# Designing a minibinder against a SPOR domain-containing protein

The target is a protein from Gammaproteobacteria, annotated as containing a SPOR domain, and the sequence used here may be just one of its domains. Its binding site is made mostly of loops, with several strand residues alongside. The binder is a helical protein of 75 residues. All structures here are computed, and every verdict on binding comes from a predicted score, with nothing measured.

Target sequence: MNTSELKQKLLEEGCNPNNFCIGSSGVMSDVYCLSENYGKWSIFYTERGLNSKPIYESRNEAEACEFYYNQIMAIEHWHNVGFFESDEPALKLQQELEFAGIKAIRNDMPPLKAGGPNIRRVFVIGKDIFKVKDMYASLPLKNA

Starting binder: MKLSKKEEKELDKLSDKIIKNAKKAKKTKEKDLEKIFGGAAKKFVKLYSKRYMLGSLDKAYKDLKDYVYYLLGNN

The two are predicted to dock like this:
Amino acid sequence: MNTSELKQKLLEEGCNPNNFCIGSSGVMSDVYCLSENYGKWSIFYTERGLNSKPIYESRNEAEACEFYYNQIMAIEHWHNVGFFESDEPALKLQQELEFAGIKAIRNDMPPLKAGGPNIRRVFVIGKDIFKVKDMYASLPLKNA
Amino acid sequence: MKLSKKEEKELDKLSDKIIKNAKKAKKTKEKDLEKIFGGAAKKFVKLYSKRYMLGSLDKAYKDLKDYVYYLLGNN
């Protein structure tokens, strides 16, 4: 398997694109990356702009892609489908997802600005993102 | 939890910086999170985690990322 095929397979399996990075990309943080340099494929974790020592290296693209695939597939992939400043739309979205047989997860967060509202976030896992994309025209659902 | 008055002021400044940078980045289509954070993320996640008793700098960083993605119009 090459890196193009790898990316397609990860997407088809319901992996969140925010949880993997294939190729040289400086825009991702807190994710395992697969990159190639001088014929050597390396897998490493990047954290806030700092790269770890490689956890895997190979001069064989297919071996590196297989290792990386298994690494990313071991992650529970959360997809944000709702991002609200109030409870009512978040609860409504949860109910709609559960009526459709989709597990809905809440993981709310405090406001970034003091005095702002708590942020109500609704997530779905893995391949359920495809079912949710069939239910709504645009994601994530947001206030007003 | 208890941020000092100085720490509360610093957290507010860092929040304003990141939000302003994210709004600008939406216009310029900048996608590099660390560039958008403008060097503020490390201090922000420490103070934000302490302020809200998150118990995890990783959780605070993920919350920050998610909010910036929301401001950019991404998920």
């Amino acid at each position: 398997m090459n890196t193009s095929e790898l990316k397609q397979k990860l997407l088809e399996e319901g992996c969140n694109p925010n949880n993997f990075c294939i190729g040289s990309s400086g825009v991702m943080s807190d994710v395992y990356c697969l990159s190639e340099n001088y014929g050597k494929w390396s897998i490493f974790y990047t954290e806030r702009g700092l790269n770890s020592k490689p956890i895997y290296e190979s001069r064989n693209e297919a071996e590196a892609c297989e290792f990386y695939y298994n690494q990313i597939m071991a992650i529970e992939h959360w997809h944000n489908v709702g991002f609200f400043e109030s409870d009512e739309p978040a609860l409504k979205l949860q109910q709609e997802l559960e009526f459709a047989g989709i597990k809905a997860i809440r993981n709310d967060m405090p406001p970034l600005k003091a005095g702002g509202p708590n942020i109500r976030r609704v997530f779905v896992i893995g391949k359920d993102i495809f079912k949710v994309k069939d239910m709504y025209a645009s994601l994530p659902l947001k206030n007003a | 939890m208890k941020l000092s008055k100085k720490e509360e002021k610093e957290l507010d400044k860092l929040s304003d910086k990141i939000i302003k940078n994210a709004k600008k980045a939406k216009k310029t289509k900048e996608k590099d999170l660390e560039k958008i954070f403008g060097g503020a993320a490390k201090k922000f996640v420490k103070l934000y985690s302490k302020r809200y008793m998150l118990g995890s700098l990783d959780k605070a960083y993920k919350d920050l990322k998610d909010y910036v993605y929301y401001l950019l119009g991404n998920n």

Every replacement is made in the binder. Each mutant is built from and compared with the incumbent, the best design so far, and only an improvement is carried forward.

## The binder's helices and the target's loops

Problem: What does Ser15Ala, in helix 1, do to predicted binding?

Solution: It is predicted to be neutral. Serine hydrogen-bonds to the backbone of target Leu112, whereas alanine, lacking the hydroxyl, rests against that residue. The nonpolar contact may offset the lost bond.

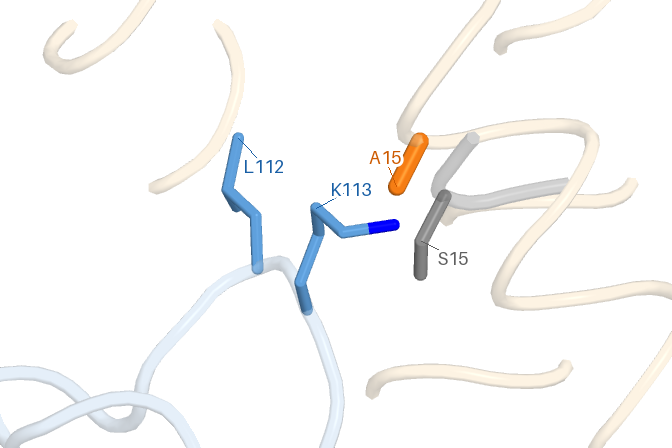
Ser15Ala beside target Leu112 and Lys113, with the old side chain gray, the new one orange and target residues blue. In every panel, a dashed line is a polar contact in that particular model; only those that persist from model to model count as bonds in the text.

Problem: How does Leu64Gln/Lys65Glu, in helix 4, fare?

Solution: It gives a large predicted loss. Leu64 only grazes target Leu112, and glutamine makes no lasting contact. Glu65 keeps lysine's hydrogen bond to the backbone of target Ser29, but binder Tyr67 loses target Met109 and Ile119. Removing a hydrophobic side chain could be responsible, as could placing an acid near target Asp30.

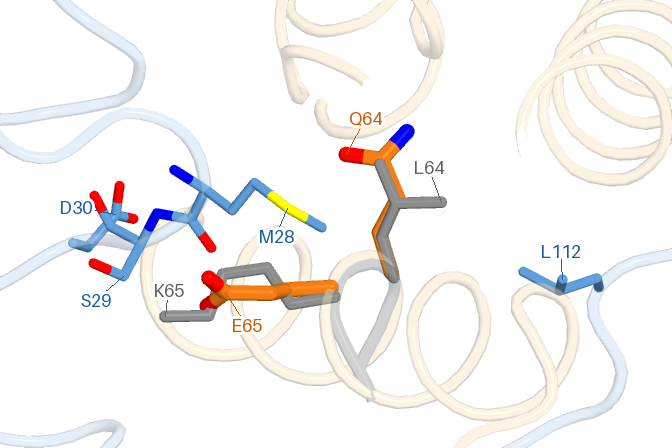
Leu64Gln/Lys65Glu with target Met28, Ser29, Asp30 and Leu112.

Problem: What follows from Tyr52Ile/Tyr61Met, in helices 3 and 4?

Solution: This mutant is a poorer predicted binder. Tyr52 lies against target Pro110 and Pro111 and hydrogen-bonds to the latter's backbone, while isoleucine keeps only Pro110. Met61 preserves contact with target Asp30 and Arg48 but gives up tyrosine's packing and hydrogen bond with Ser29. Either replacement could carry the cost.

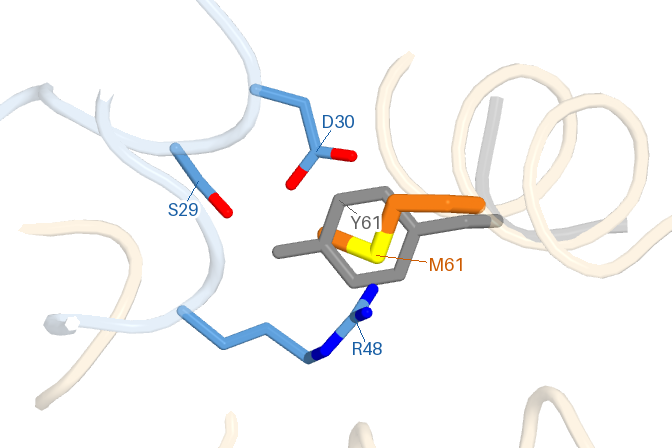
Tyr61Met with target Ser29, Asp30 and Arg48.

Problem: What is the effect of Asp63Trp/Asn75Asp, in helix 4 and at the C-terminus?

Solution: The pair is predicted to be deleterious. Asp63 touches target Met109 and forms a salt bridge with Arg121. Tryptophan loses the bridge but spreads over target Phe83, Met109, Ile119 and Arg121. Asp75 brushes target Leu139, where asparagine had no stable partner. Binder Tyr48 loses target Leu112, so the bulky indole may disturb neighboring packing, though its effect is not isolated.

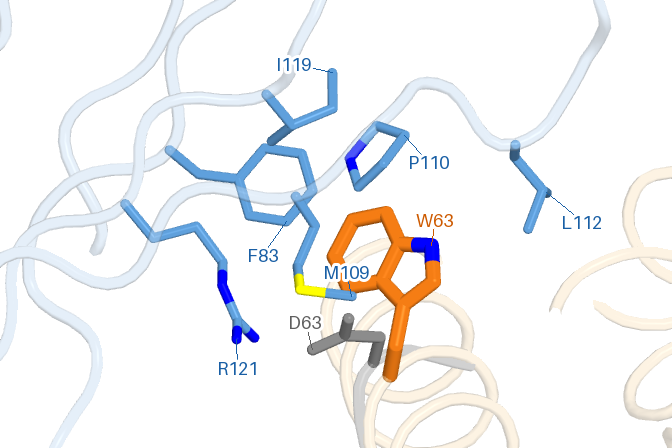
Asp63Trp with target Phe83, Met109, Pro110, Leu112, Ile119 and Arg121.

Problem: Does Gly73Glu, in the binder's tail, change the prediction?

Solution: Predicted binding is about the same. Glycine skims target Lys142, and glutamate skims Leu139 and Pro140 as well. It forms no salt bridge with the lysine, which may be why the added charge earns nothing.

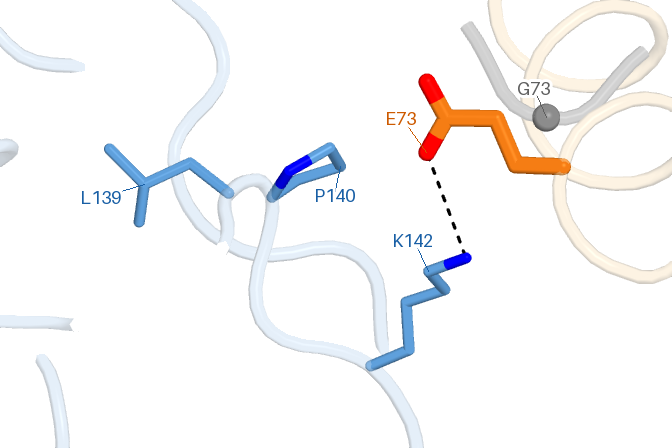
Gly73Glu with target Leu139, Pro140 and Lys142.

## Helices 3 and 4

Problem: How does Tyr48Ile/Asp66Tyr compare with the incumbent?

Solution: It is inferior by the computed score. Tyr48, in helix 3, packs against target Pro110 and Leu112 and hydrogen-bonds to the Pro110 backbone. The shorter isoleucine hardly reaches the target's prolines. In helix 4, Tyr66 trades aspartate's salt bridge with target Arg121 for a glancing contact. Both positions lose interactions, so neither can be singled out.

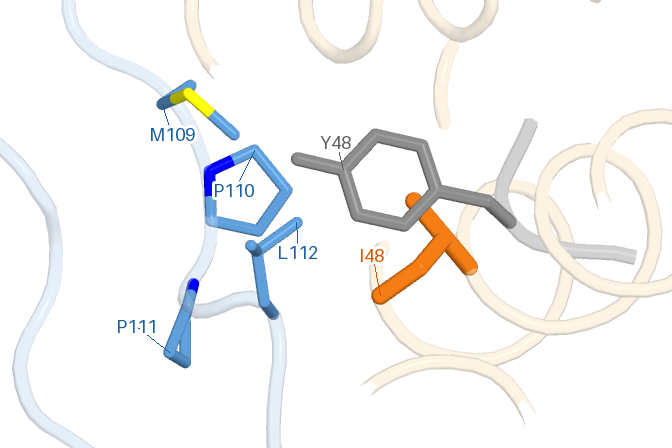
Tyr48Ile with target Met109, Pro110, Pro111 and Leu112.

Problem: What happens with Asp66Met/Tyr67Arg, in helix 4?

Solution: The predicted loss is large. The mutant cannot be placed on the target with confidence, so its contacts are unknown. In the incumbent, Asp66 pairs with target Arg121, and Tyr67 sits among target Phe83, Met109, Leu112 and Ile119. Arginine plausibly suits that hydrophobic patch poorly, but the methionine may contribute too.

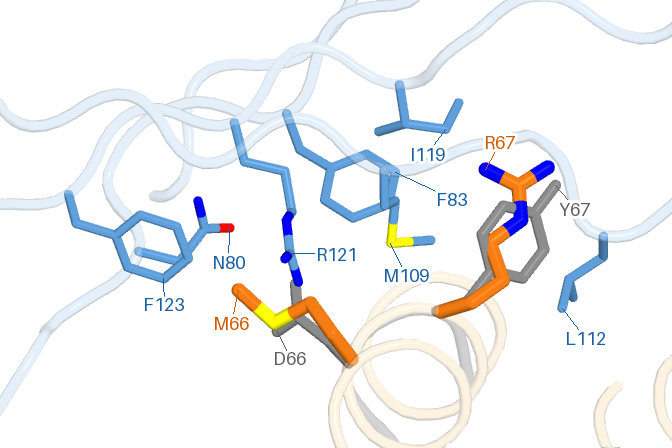
Asp66Met/Tyr67Arg with target Asn80, Phe83, Met109, Leu112, Ile119, Arg121 and Phe123.

Problem: What does Tyr52Val do?

Solution: It makes a much poorer predicted binder. Valine still touches target Pro110 but loses both the packing and the hydrogen bond with Pro111. Aromatic rings stack well on proline, and a short, branched side chain probably cannot cover the same surface.

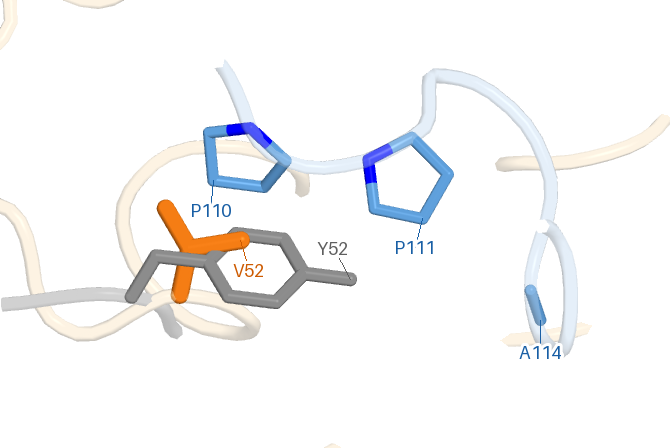
Tyr52Val with target Pro110, Pro111 and Ala114.

Problem: How does Tyr48Phe/Asp66Ser score?

Solution: The prediction is essentially unchanged. Phe48 stays on target Pro110, though without tyrosine's hydrogen bond or its Leu112 contact. Ser66 hydrogen-bonds to target Arg121 in place of the salt bridge. Set beside Tyr48Ile/Asp66Tyr, this suggests that the ring at 48 matters more than its hydroxyl, although position 66 also differs.

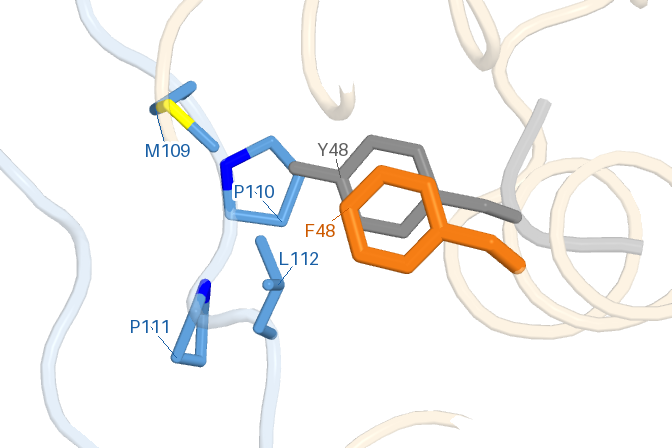
Tyr48Phe with target Met109, Pro110, Pro111 and Leu112.

Problem: What comes of Tyr52Met/Tyr67Phe?

Solution: The result is a predicted loss. Methionine, like valine and isoleucine, holds target Pro110 but not Pro111. Phe67 retains target Phe83 and Leu112 while losing Met109 and Ile119. The change at 52 could be explanation enough, so the worth of Tyr67's hydroxyl remains open.

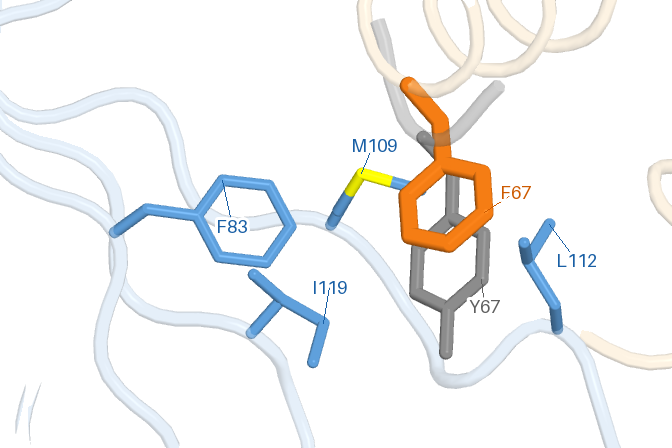
Tyr67Phe with target Phe83, Met109, Leu112 and Ile119.

## The rim and center of the interface

Problem: Does Asn75Ile, at the C-terminus, matter?

Solution: It is predicted to be neutral. Isoleucine settles against target Asn80, where asparagine had no persistent contact. Chain ends are often mobile, so a contact here may be worth little.

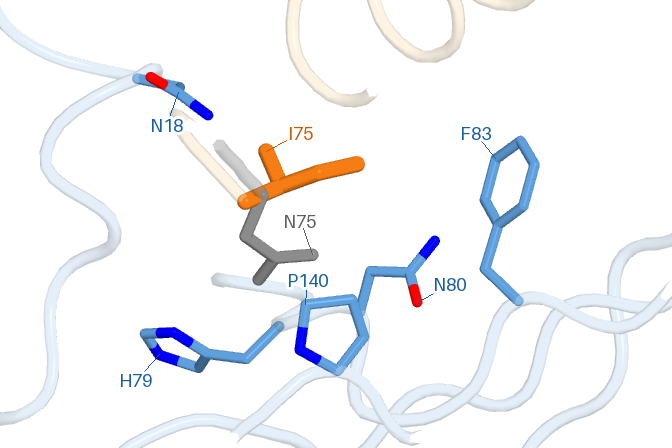
Asn75Ile with target Asn18, His79, Asn80, Phe83 and Pro140.

Problem: What about Glu34Met, in helix 2?

Solution: Predicted binding holds level. Both side chains lie against target Arg48. Glutamate makes no salt bridge with it, which probably explains why the charge is dispensable.

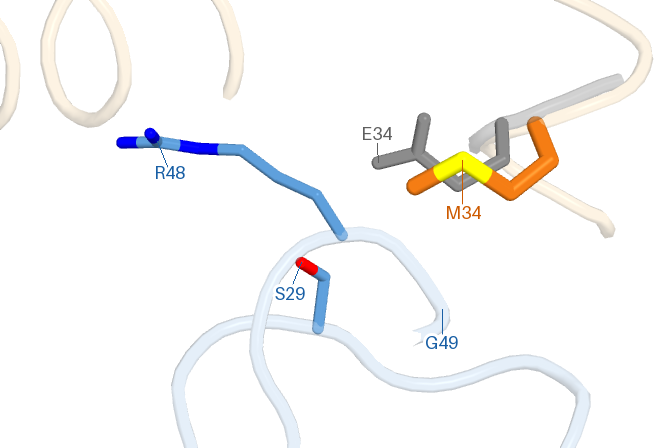
Glu34Met with target Ser29, Arg48 and Gly49.

Problem: How does Tyr52Ile fare by itself?

Solution: It is predicted to be strongly deleterious. Isoleucine again reaches target Pro110 but not Pro111. Binder Arg51 gains hydrogen bonds to the backbone of target Pro111 and Leu112, yet these apparently cannot stand in for the ring. This replacement alone could account for the earlier loss with Tyr52Ile/Tyr61Met.

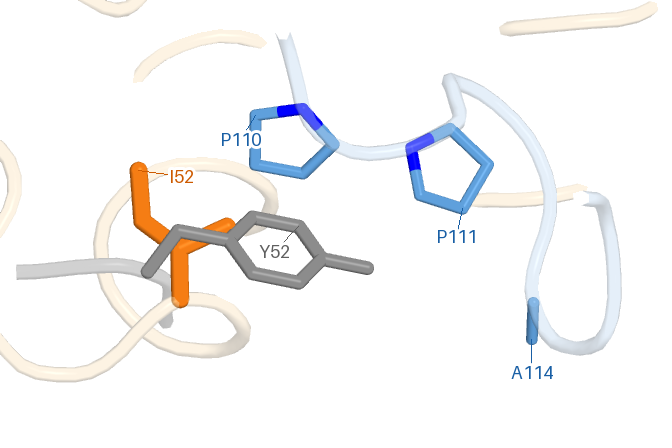
Tyr52Ile with target Pro110, Pro111 and Ala114.

Problem: What is the effect of Asp66Ile?

Solution: There is no appreciable predicted change. Isoleucine gives up the salt bridge with target Arg121 and packs against that arginine and Phe123 instead. Together with the serine result, this suggests that position 66 needs no charge.

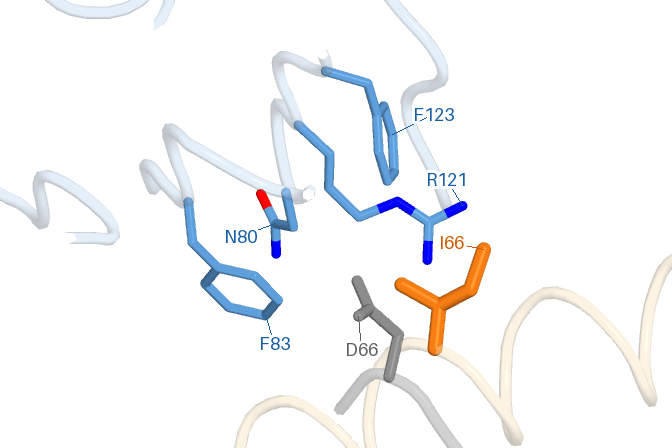
Asp66Ile with target Asn80, Phe83, Arg121 and Phe123.

Problem: How does Ser15Ala/Asp63Tyr compare?

Solution: It gives a predicted gain and becomes the incumbent. Ala15 again trades a hydrogen bond for packing against target Leu112. Tyr63 drops the salt bridge with target Arg121, keeps Met109 and adds Pro110. Since Ser15Ala alone is neutral, the gain likely comes from the tyrosine, perhaps helped by the alanine. Its ring meets the proline, a contact that tryptophan at this position does not make.

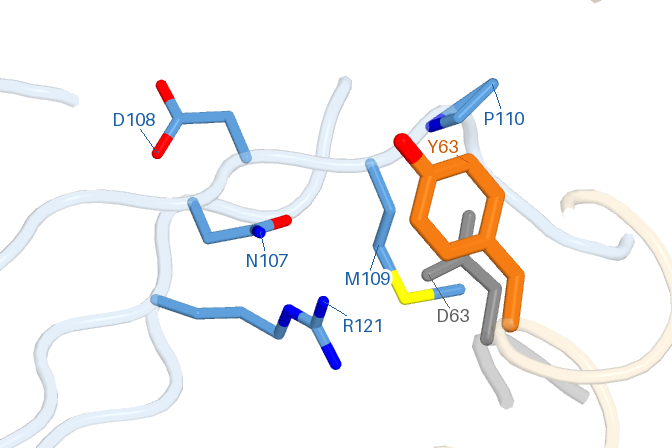
Asp63Tyr with target Asn107, Asp108, Met109, Pro110 and Arg121.

## Helix 1 and the target's surface loops

Problem: What does Ala15Pro/Tyr61Lys do to the new incumbent?

Solution: The mutant is far inferior by the computed score. Pro15 still touches target Leu112, but proline lacks the amide hydrogen that a helix needs and may distort helix 1. Lys61 makes a salt bridge with target Glu47 while abandoning tyrosine's contacts with Ser29, Asp30 and Arg48. Either change could explain the loss.

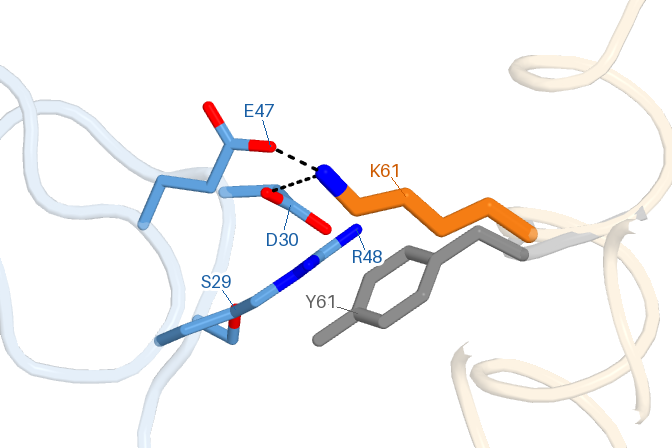
Tyr61Lys with target Ser29, Asp30, Glu47 and Arg48.

Problem: How does Asp12Asn, in helix 1, fare?

Solution: It is predicted to be beneficial and is carried forward. Asparagine keeps the hydrogen bond that the incumbent's aspartate makes to the backbone of target Ala114, and adds packing against Lys113. Binder Tyr52 moves its hydrogen bond from the backbone of target Pro111 to that of Lys113. A neutral amide may fit this loop more easily, since binder Asp16 already pairs with the lysine's charge.

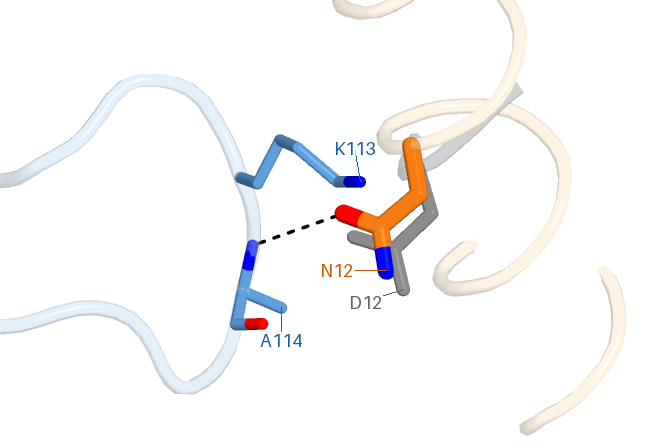
Asp12Asn with target Lys113 and Ala114.

Problem: What follows from Asp16Ser/Tyr48Arg, in helices 1 and 3?

Solution: A much poorer predicted binder results. Asp16 forms a salt bridge with target Lys113, and Tyr48 covers target Pro110, Pro111 and Leu112. Neither new side chain holds any stable contact, and the binder takes a different pose. Losing both grips on one loop probably dislodges it, though their shares cannot be separated.

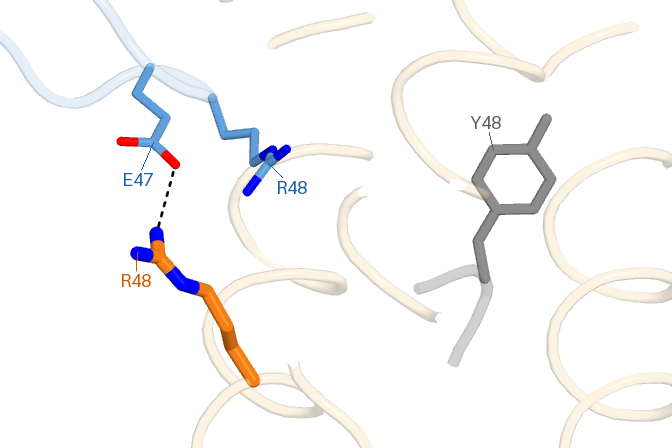
Tyr48Arg with target Glu47 and Arg48, the old binder laid onto the new pose.

Problem: What is the outcome of Lys29Gly/Arg51Tyr, in a binder loop and helix 3?

Solution: This mutant is a better predicted binder and takes over as incumbent. Binder position 29 has no lasting target contact before or after. Arg51 only grazes target Ala114 and Gly115, whereas tyrosine packs against Ala114 and hydrogen-bonds to the Gly115 backbone, as does binder Tyr52. These small target residues leave backbone accessible to a ring and its hydroxyl. The contacts point to Tyr51, but an effect of glycine on the binder's own loop cannot be excluded.

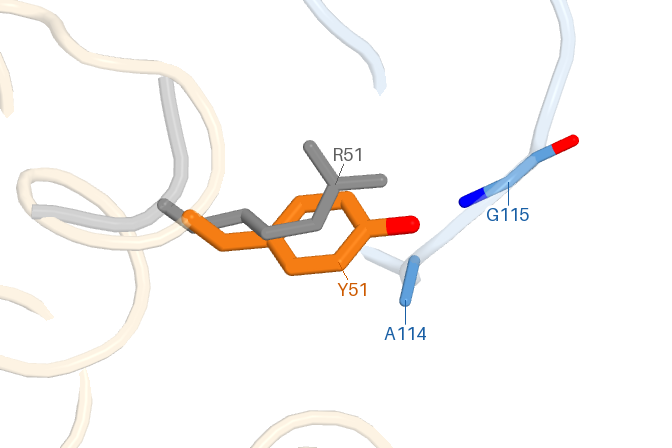
Arg51Tyr with target Ala114 and Gly115.

## What the target wants from a binder

The best design carries Asp12Asn/Ser15Ala/Lys29Gly/Arg51Tyr/Asp63Tyr. It is a far better predicted binder than the starting design, and its interface is modelled with confidence.

Final binder: MKLSKKEEKELNKLADKIIKNAKKAKKTGEKDLEKIFGGAAKKFVKLYSKYYMLGSLDKAYKYLKDYVYYLLGNN

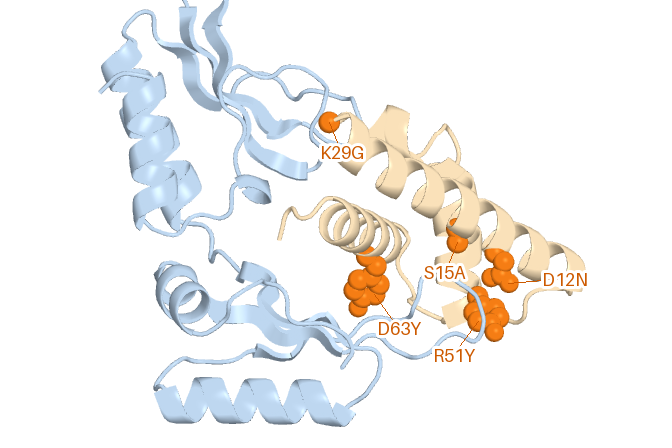
The final complex, with the target pale blue, the binder pale orange and side chains that differ from the start as orange spheres.

The predictions favor a binder that surrounds the target's loop from Met109 to Gly115 with aromatic rings. The clearest case is binder Tyr52, which covers both of the loop's prolines. The evidence also supports, mostly through paired replacements, an aromatic at binder position 48, Tyr63 against target Met109 and Pro110, and Tyr51 against target Ala114 and Gly115. Binder Tyr67 and Leu64 are best kept on the hydrophobic patch around target Leu112, and binder Tyr61 against target Arg48.

In helix 1, the predictions favor a neutral amide at 12 and accept alanine or serine at 15, with Asp16 retained opposite target Lys113. Binder positions 34, 66, 73 and 75 tolerate changes of chemistry, and salt bridges to target Arg121 appear dispensable.

The firmest thing to avoid is a short, branched side chain at binder position 52. Arginine at 48 or 67, proline at 15, serine at 16, lysine at 61 and Leu64Gln/Lys65Glu all accompany large predicted losses, though none of these replacements is tested alone.